# Side-chain replacements in an antibody Fv against a bacterial cupin protein

The target was a bacterial (S)-ureidoglycine aminohydrolase cupin domain-containing protein: MTAPAYSTSVDSDAYEPFEAGVVNWLRQDDDVAAGIWVCRPEEQPGIHEAEFEKNETIYIIEGRVRVEIVGGETYELGPGDSAAFVKGTVGRWKVLEAVKEFFVYS

The starting Fv had these chains: VH: QVQLVQSGAEVKKPGSSVKVSCKASGGSSSKGTFIWVRQAPGQGLEWMGRISLLFGVTNYAQKFQGRVTITADKSTTTAYMELSSLRSEDTAVYYCARGPNIYSPYEDVDWGQGTLVTVSS VL: DIQMTQSPSTLSASVGDRVTITCRASQSVKNGLAWYQQKPGKAPKLLIYKASNLDSGVPSRFSGSGSGTEFTLTISSLQPDDFATYYCQQTKTYPFTFGQGTKLEIK

The two are predicted to dock like this:
């Protein structure tokens, strides 16, 4: 099912629990999953390795994360930075400072 | 579609511990939160705790804090719930469940078949 | 922990009746409220999520409404298959506590 338009805000009260931290969903359907993720370092302690099961595009609104691509480069992303990760890529993630991140899985 | 299969029924003595397993298969089973809920005979549902499979992050209901430990094995997509210092009041069916996957946000919430734990002397 | 209180505890009704079950939260949970149906010996089945959204395959005679601290599950025309115990659950913040349940019995 597809809606004609979608909107949300960083300041929305629609946040709900996520695997770590909370998510405010913009769109969540078979085609696209997108939203704003908020997570403090203590809510996702340490470094976590995961494969990107979909393409993931992100924009950092606040905070800082480190992403080490296995077999590739390490990115430290802070406010204003964008990144895109291709499906099948393996990344090692660490939340360095309380993050607000816009993401799209496609 | 995620399928959850729990370990078999157990009979335990007061003061001992029990560890119930919950194996997930099918769908995108490498991510998501495992949730544990129990139900004593003739009673309602009681949320116990959860674990993120990927991150290992846990949250417990205050009633069980200090007695429950929830762990997960990412390589086998299996969650475990261990309840210690068992009392007769802990006799219940213990269920595991999985919440929506971030890639399939409206898939049905799946529940395991339940594991009866009987605590008697 | 947020306490969830259901009323009534037991409800007797006939096939064809319109029934209403109420759930109250000890603090605002916004729209983070789910309704479950459970039959004896079975795991709970999700009916409604986020207060008013029907889960896939749930008959349209079920509906949910409310926000904040007060929520309602309504069955517009009771069917034989609907005799069960119903639970609300807040899903806004951990721990995701349940109400004590409402047993819906045949009159």
């Amino acid at each position: 099912m597809t809606a004609p338009a979608y909107s949300t805000s960083v300041d929305s009260d629609a946040y709900e629990p996520f695997e770590a931290g909370v998510v405010n969903w913009l769109r969540q359907d078979d085609d696209v999953a997108a939203g704003i993720w908020v997570c403090r370092p203590e809510e996702q302690p340490g470094i976590h390795e995961a494969e990107f099961e979909k393409n993931e595009t992100i924009y950092i609104i606040e905070g800082r994360v480190r992403v080490e691509i296995v077999g590739g480069e390490t990115y430290e992303l802070g406010p204003g930075d964008s990144a895109a990760f291709v499906k099948g890529t393996v990344g090692r993630w660490k939340v360095l400072e309380a993050v607000k991140e816009f993401f799209v899985y496609s | 579609q995620v399928q959850l299969v729990q370990s078999g029924a157990e009979v335990k003595k007061p003061g001992s511990s029990v560890k119930v397993s919950c194996k997930a298969s099918g769908g995108s089973s490498s991510k998501g939160t495992f949730i544990w809920v129990r139900q004593a005979p003739g009673q309602g549902l009681e949320w116990m705790g959860r674990i993120s499979l990927l991150f290992g992050v846990t949250n417990y209901a205050q009633k069980f804090q200090g007695r429950v430990t929830i762990t997960a094995d990412k390589s086998t997509t299996t969650a475990y719930m261990e309840l210690s210092s068992l009392r007769s009041e802990d006799t219940a069916v213990y269920y595991c469940a999985r919440g929506p996957n971030i890639y399939s946000p409206y898939e049905d919430v799946d529940w395991g078949q339940g594991t009866l734990v009987t605590v008697s002397s | 922990d947020i306490q969830m209180t259901q009323s009534p505890s037991t409800l007797s009704a006939s096939v064809g009746d319109r029934v209403t079950i109420t759930c109250r939260a000890s603090q605002s949970v916004k729209n983070g409220l789910a309704w479950y149906q459970q039959k004896p010996g079975k795991a709970p089945k999700l009916l409604i999520y986020k207060a008013s959204n029907l889960d896939s395959g749930v008959p349209s005679r079920f509906s949910g409404s409310g926000s904040g601290t007060e929520f309602t599950l309504t069955i517009s025309s009771l069917q034989p298959d609907d005799f069960a115990t119903y639970y609300c659950q807040q899903t806004k913040t951990y721990p995701f506590t349940f109400g004590q349940g409402t047993k819906l019995e045949i009159k």

The site included an acidic loop running from D13 to A20, with nearby residues such as Q28, H48, K54 and Y105. The light chain met D13 through P17, while the heavy chain surrounded E19 and reached the neighbouring strands.

Binder residues are marked VH or VL, numbered sequentially along each chain, and unmarked residues are the target's. All structures and effects on binding were computed from a model of the interface, not measured. Each candidate was built on and compared with the template, the best design up to that point.

## VH F55L

VH F55, in CDR-H2, lay against E19, A20, Q44 and H48. Replacing it with leucine left predicted affinity about level, and the template stayed. Leucine reached the same residues, suggesting that this patch could accept a hydrophobic side chain without an aromatic ring.

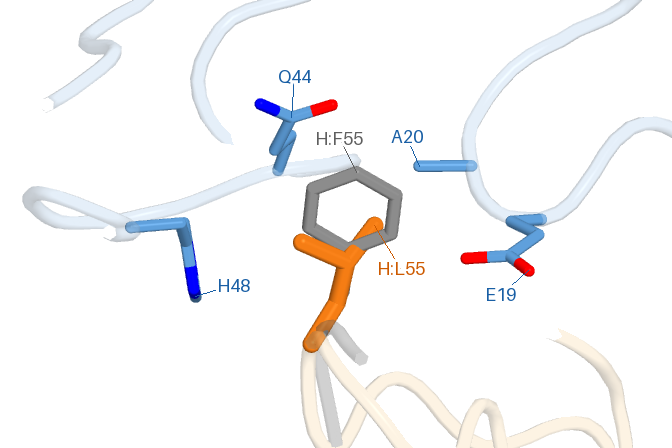
VH F55L beside E19, A20, Q44 and H48, with the old side chain gray, the new one orange and target residues blue. Throughout, dashed lines are the polar contacts of just the one model drawn; the text goes by what most predictions agree on, which may be fewer bonds.

## VH S28H and VL Y94V

VH S28, in CDR-H1, had no lasting target contact, while VL Y94, in CDR-L3, rested on P17. With histidine and valine in their places, predicted affinity fell sharply, and both were dropped. The complex could no longer be modelled reliably. Tyrosine often stacks well on proline, so losing it may have mattered, but the histidine could also have contributed.

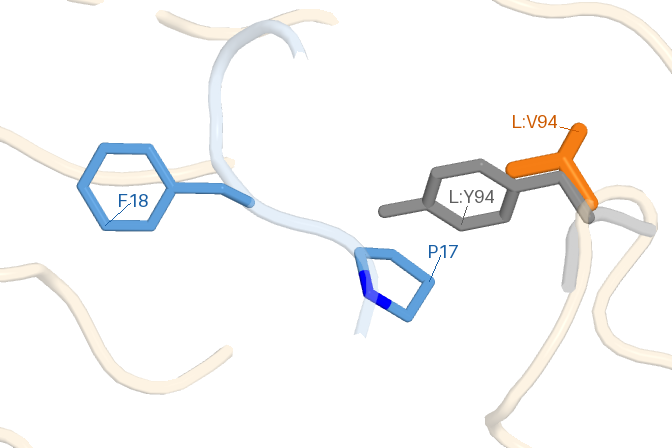
VL Y94V with P17 and F18.

## VH S104N

VH S104, in CDR-H3, made no consistent contact. The asparagine candidate was predicted to bind better and became the template.

The new side chain only grazed Q28. Elsewhere, VH T33 gained hydrogen bonds to E19, including a backbone bond in place of the one from VH G32. VH Y103 reached A33, and VH I102 left F18. The benefit probably came indirectly, from the loops settling differently.

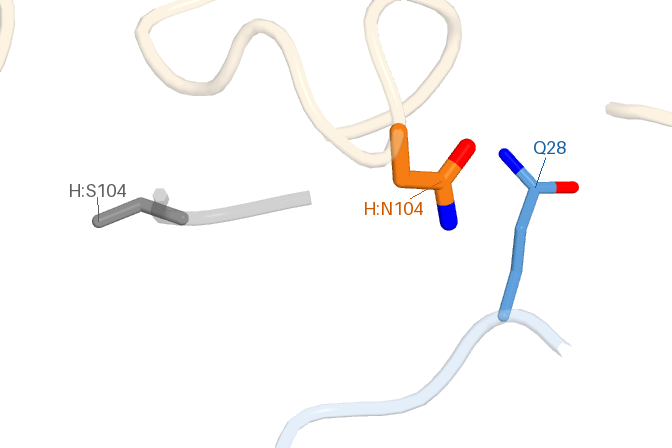
VH S104N near Q28, with the old binder laid onto the new pose.

## VH Y103W and VL T91N

VH Y103 pressed against A33, K54 and Y105 and made a backbone hydrogen bond with Q28. VL T91 only brushed P17. Together, tryptophan and asparagine were expected to hurt, so neither was kept.

Tryptophan retained the packing but not the Q28 bond, and asparagine remained marginal. VH I102 gained F18 and W25, but bonds from VH T33 to E19 and VL K92 to D13 disappeared. The extra packing may not have repaid the lost polar contacts, though neither replacement could be blamed individually.

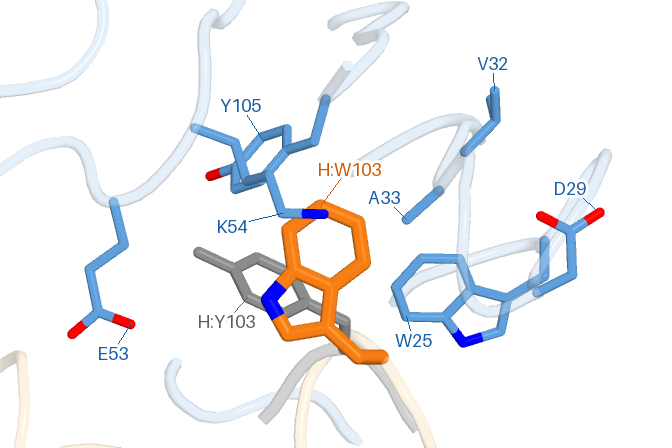
VH Y103W among W25, A33, E53, K54 and Y105.

## VH F55E and VL K50L

VH F55 covered its patch around E19 and H48, while VL K50, in CDR-L2, formed a salt bridge with E16 and a hydrogen bond with Q28. The glutamate and leucine pair was predicted to bind far worse and was discarded. No dependable pose emerged. Putting an acid beside E19 and removing the positive partner of E16 were both plausible causes.

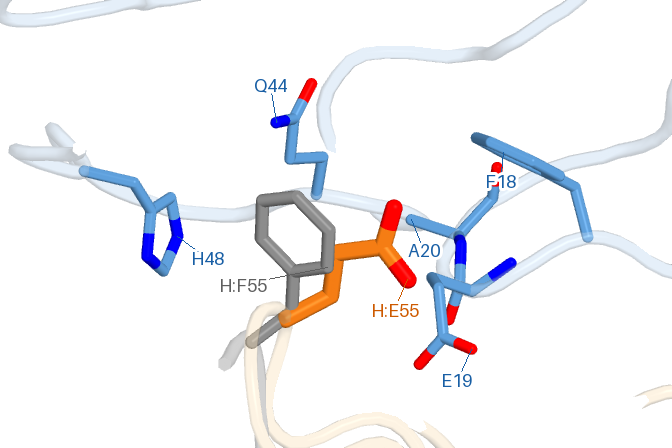
VH F55E near E19, A20, Q44 and H48, with the variant laid onto the template's pose.

## VH I102F and VH Y103F

In this template VH I102 leaned on E19, and VH Y103 on A33, K54 and Y105. Predicted affinity fell when both became phenylalanine, leaving the template in place.

VH F102 touched F18 and Y105 instead of E19. VH F103 kept most of tyrosine's contacts but lost A33, and VH T33 no longer bonded to E19. Added bulk or the missing hydroxyl may have shifted CDR-H3.

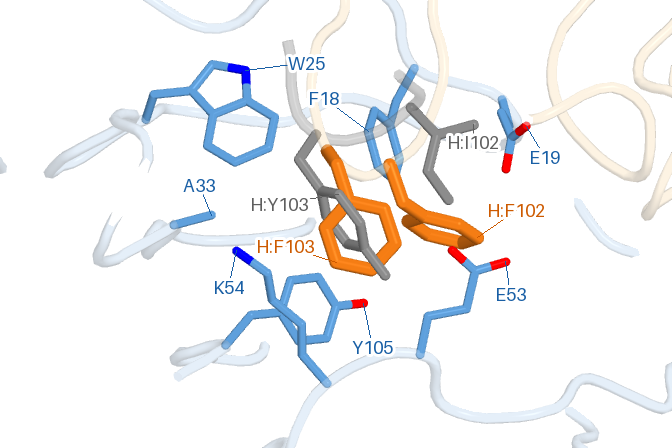
VH I102F and VH Y103F among F18, E19, A33, K54 and Y105.

## VL Y94F

VL Y94 sat on P17, and phenylalanine removed only its hydroxyl. This was expected to hurt and was not carried forward.

The ring still met P17, but VH T33 lost its bonds to E19 and VH S52 switched to that residue's backbone. The hydroxyl may have helped position the surrounding loops, although no direct target contact explained its value.

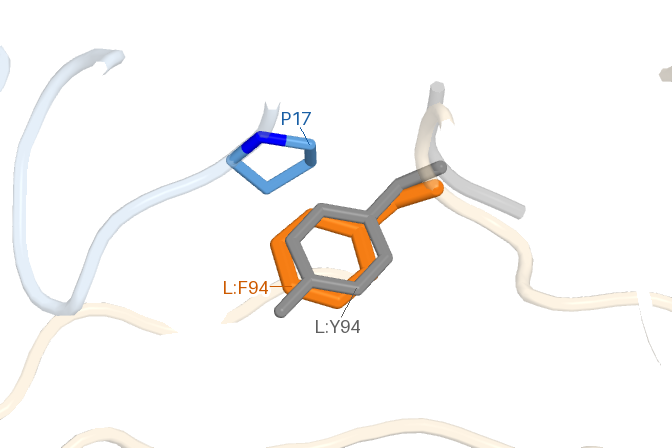
VL Y94F beside P17.

## VH T33S

VH T33, in CDR-H1, hydrogen-bonded to E19 through both side chain and backbone. With serine there, predicted affinity rose, and this candidate became the template.

Serine kept the side-chain bond, while the backbone bond and the packing of VH L54 on A50 were lost. The contacts did not explain the gain. Perhaps the hydroxyl sat more comfortably without threonine's methyl group.

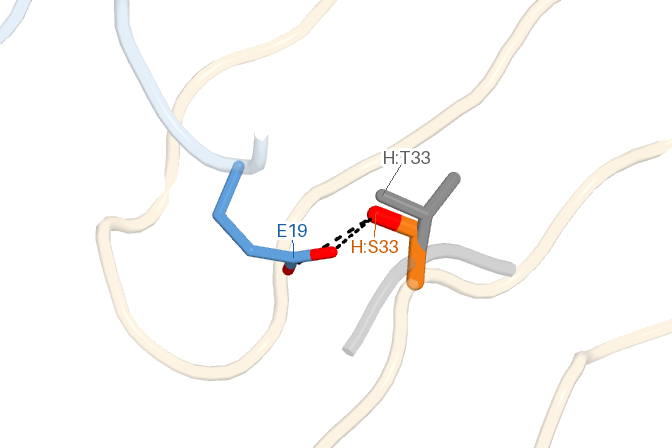
VH T33S beside E19.

## VH G32Y and VH R50L

VH G32 made only glancing contact with E19, and VH R50 hydrogen-bonded to the E19 backbone. Tyrosine and leucine together brought a steep fall in predicted affinity and were set aside. The model found no convincing arrangement. Tyrosine may have crowded E19, and leucine could supply neither arginine's bond nor its charge, but these effects were not separated.

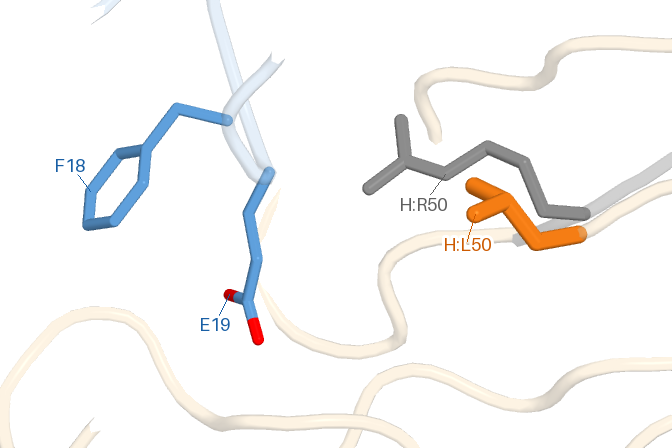
VH R50L with F18 and E19.

## VL T93E

VL T93, in CDR-L3, lay at the fringe of P17. Glutamate made no real difference to predicted affinity, so the template stood. It stayed equally peripheral, which probably explained why the charge was tolerated. VL K92 lost its bond to the D13 backbone, while framework VH K74 gained one to the E49 backbone.

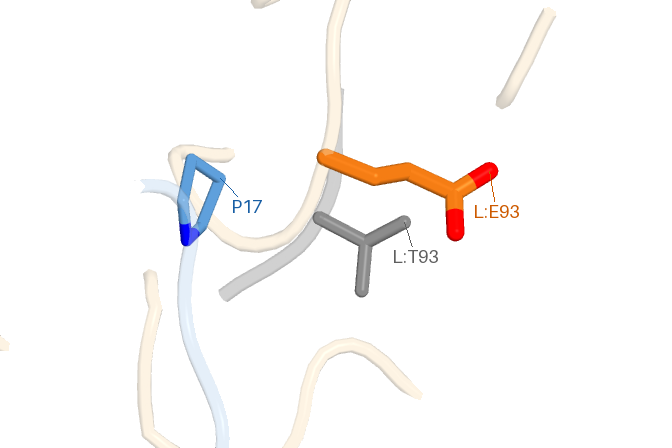
VL T93E near P17.

## VL K30Q

VL K30, in CDR-L1, lay along D13 and formed a salt bridge with it. The glutamine candidate was predicted to bind worse and was dropped.

Glutamine still hydrogen-bonded to D13, but the VH S33 bond to E19 and the VH Y103 bond to Q28 were lost. A neutral amide was probably a poorer partner for this aspartate than a positive charge.

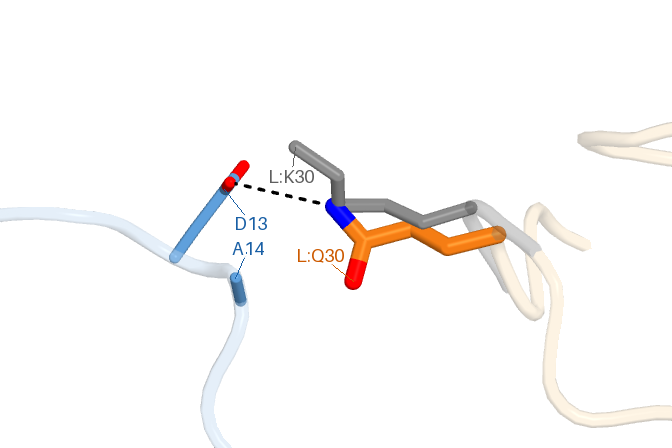
VL K30Q with D13 and A14.

## VH G56D and VL G32N

Neither VH G56, in CDR-H2, nor VL G32, in CDR-L1, held a steady target contact. Aspartate and asparagine together were expected to help, and both entered the template.

VL N32 hydrogen-bonded to E16, while VH D56 stayed clear of the target. VH I102 regained F18 and VL K30 reached A14, although VL K50 let go of Q28. The new E16 bond offered a plausible explanation, but neither replacement was tested alone.

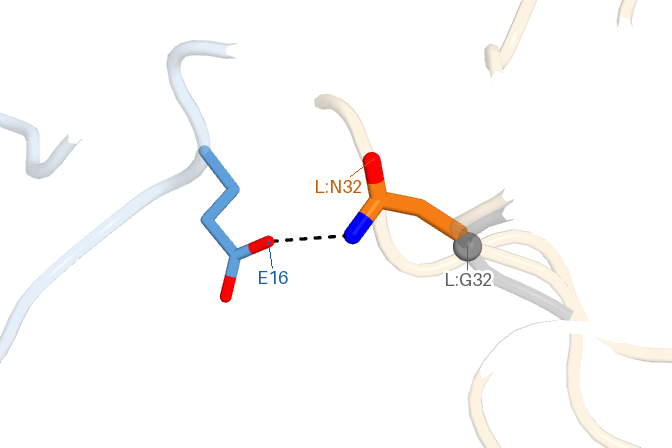
VL G32N beside E16.

## VH S30T

VH S30, in CDR-H1, had no persistent partner on the target. Threonine was expected neither to help nor to hurt, and serine stayed. The new residue did hydrogen-bond to E53, but an exposed bond may gain little over bonding to water.

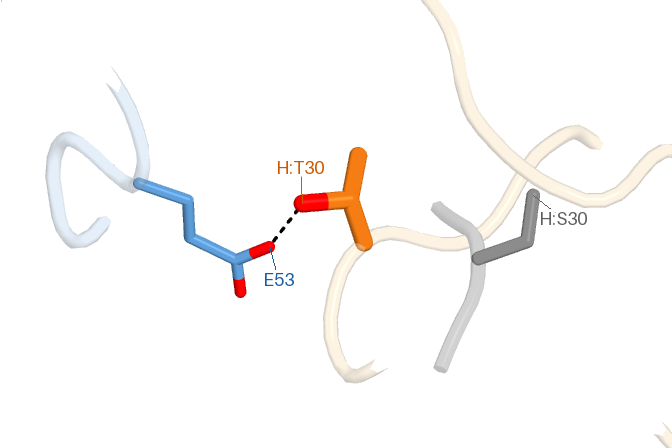
VH S30T near E53.

## VH I102E

VH I102 now nestled against F18 and E19. Predicted affinity fell heavily with glutamate, which was not kept.

It still touched F18 but left E19, while VL N32 lost its E16 bond and VL K30 its packing on D13. A carboxylate near E16 and E19 was probably repelled, and would also be costly to bury against F18.

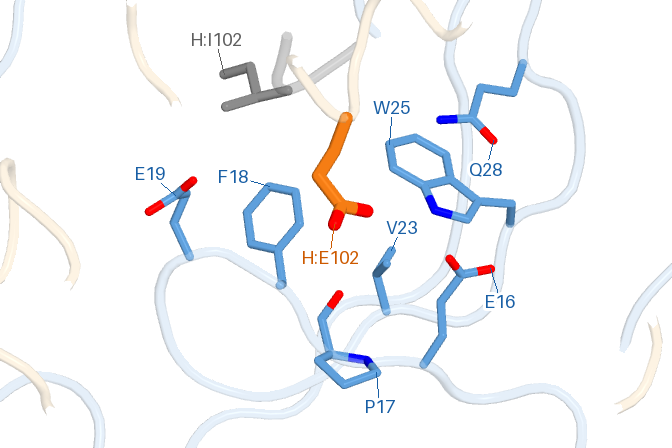
VH I102E among E16, P17, F18, E19 and W25.

## VH I102F

Here the isoleucine on F18 and E19 became phenylalanine, with VH Y103 left intact. This candidate was predicted to bind worse, and the template remained.

The ring found no stable contact. VH Y103 lost its Q28 bond, and both VH Y106 and VL N32 lost contacts with E16. Together with the glutamate result, this suggested that the position needed a compact shape as well as a nonpolar side chain.

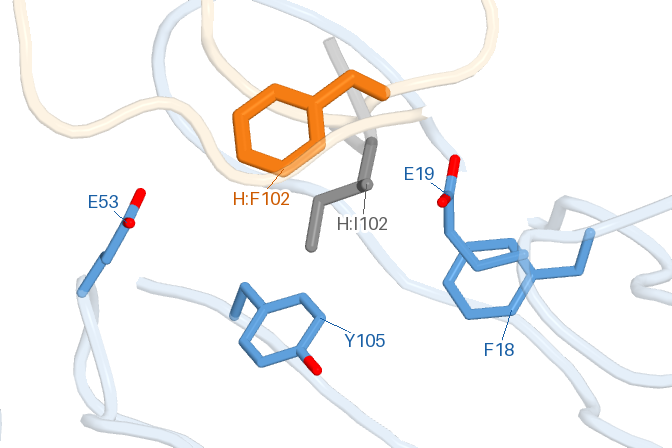
VH I102F with F18, E19, E53 and Y105.

## What the predictions favored

The best design carried VH T33S, VH G56D, VH S104N and VL G32N: VH: QVQLVQSGAEVKKPGSSVKVSCKASGGSSSKGSFIWVRQAPGQGLEWMGRISLLFDVTNYAQKFQGRVTITADKSTTTAYMELSSLRSEDTAVYYCARGPNIYNPYEDVDWGQGTLVTVSS VL: DIQMTQSPSTLSASVGDRVTITCRASQSVKNNLAWYQQKPGKAPKLLIYKASNLDSGVPSRFSGSGSGTEFTLTISSLQPDDFATYYCQQTKTYPFTFGQGTKLEIK

It was predicted to bind far better than the starting Fv, although its modelled interface was only moderately confident.

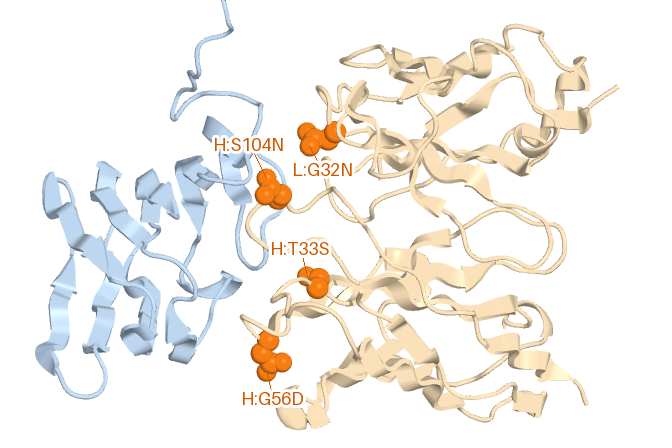
The final complex, with the target pale blue, the binder pale orange and side chains that differ from the start as orange spheres.

The predictions favored positive and hydrogen-bonding partners along the acidic loop. VL K30 paired with D13, and VL K92 bonded to the D13 and Y15 backbone. VL K50, VL N32 and VH Y106 converged on E16. E19 was held by the small hydroxyl side chains of VH S33 and VH S52, with VH R50 at its backbone.

Packing came from VL Y94 and VL F96 on P17, VH I102 on F18 and E19, and VH Y103 on K54 and Y105. Tyrosine was preferred to phenylalanine at VL 94, and isoleucine to a ring or an acid at VH 102. VH 55 accepted phenylalanine or leucine, and asparagine was favored over serine at VH 104.

The predictions argued against removing the charge opposite D13 or putting an acid or extra bulk at VH 102. Paired replacements also cautioned, less directly, against altering VH R50, VH Y103 or VL K50, or placing an acid at VH 55.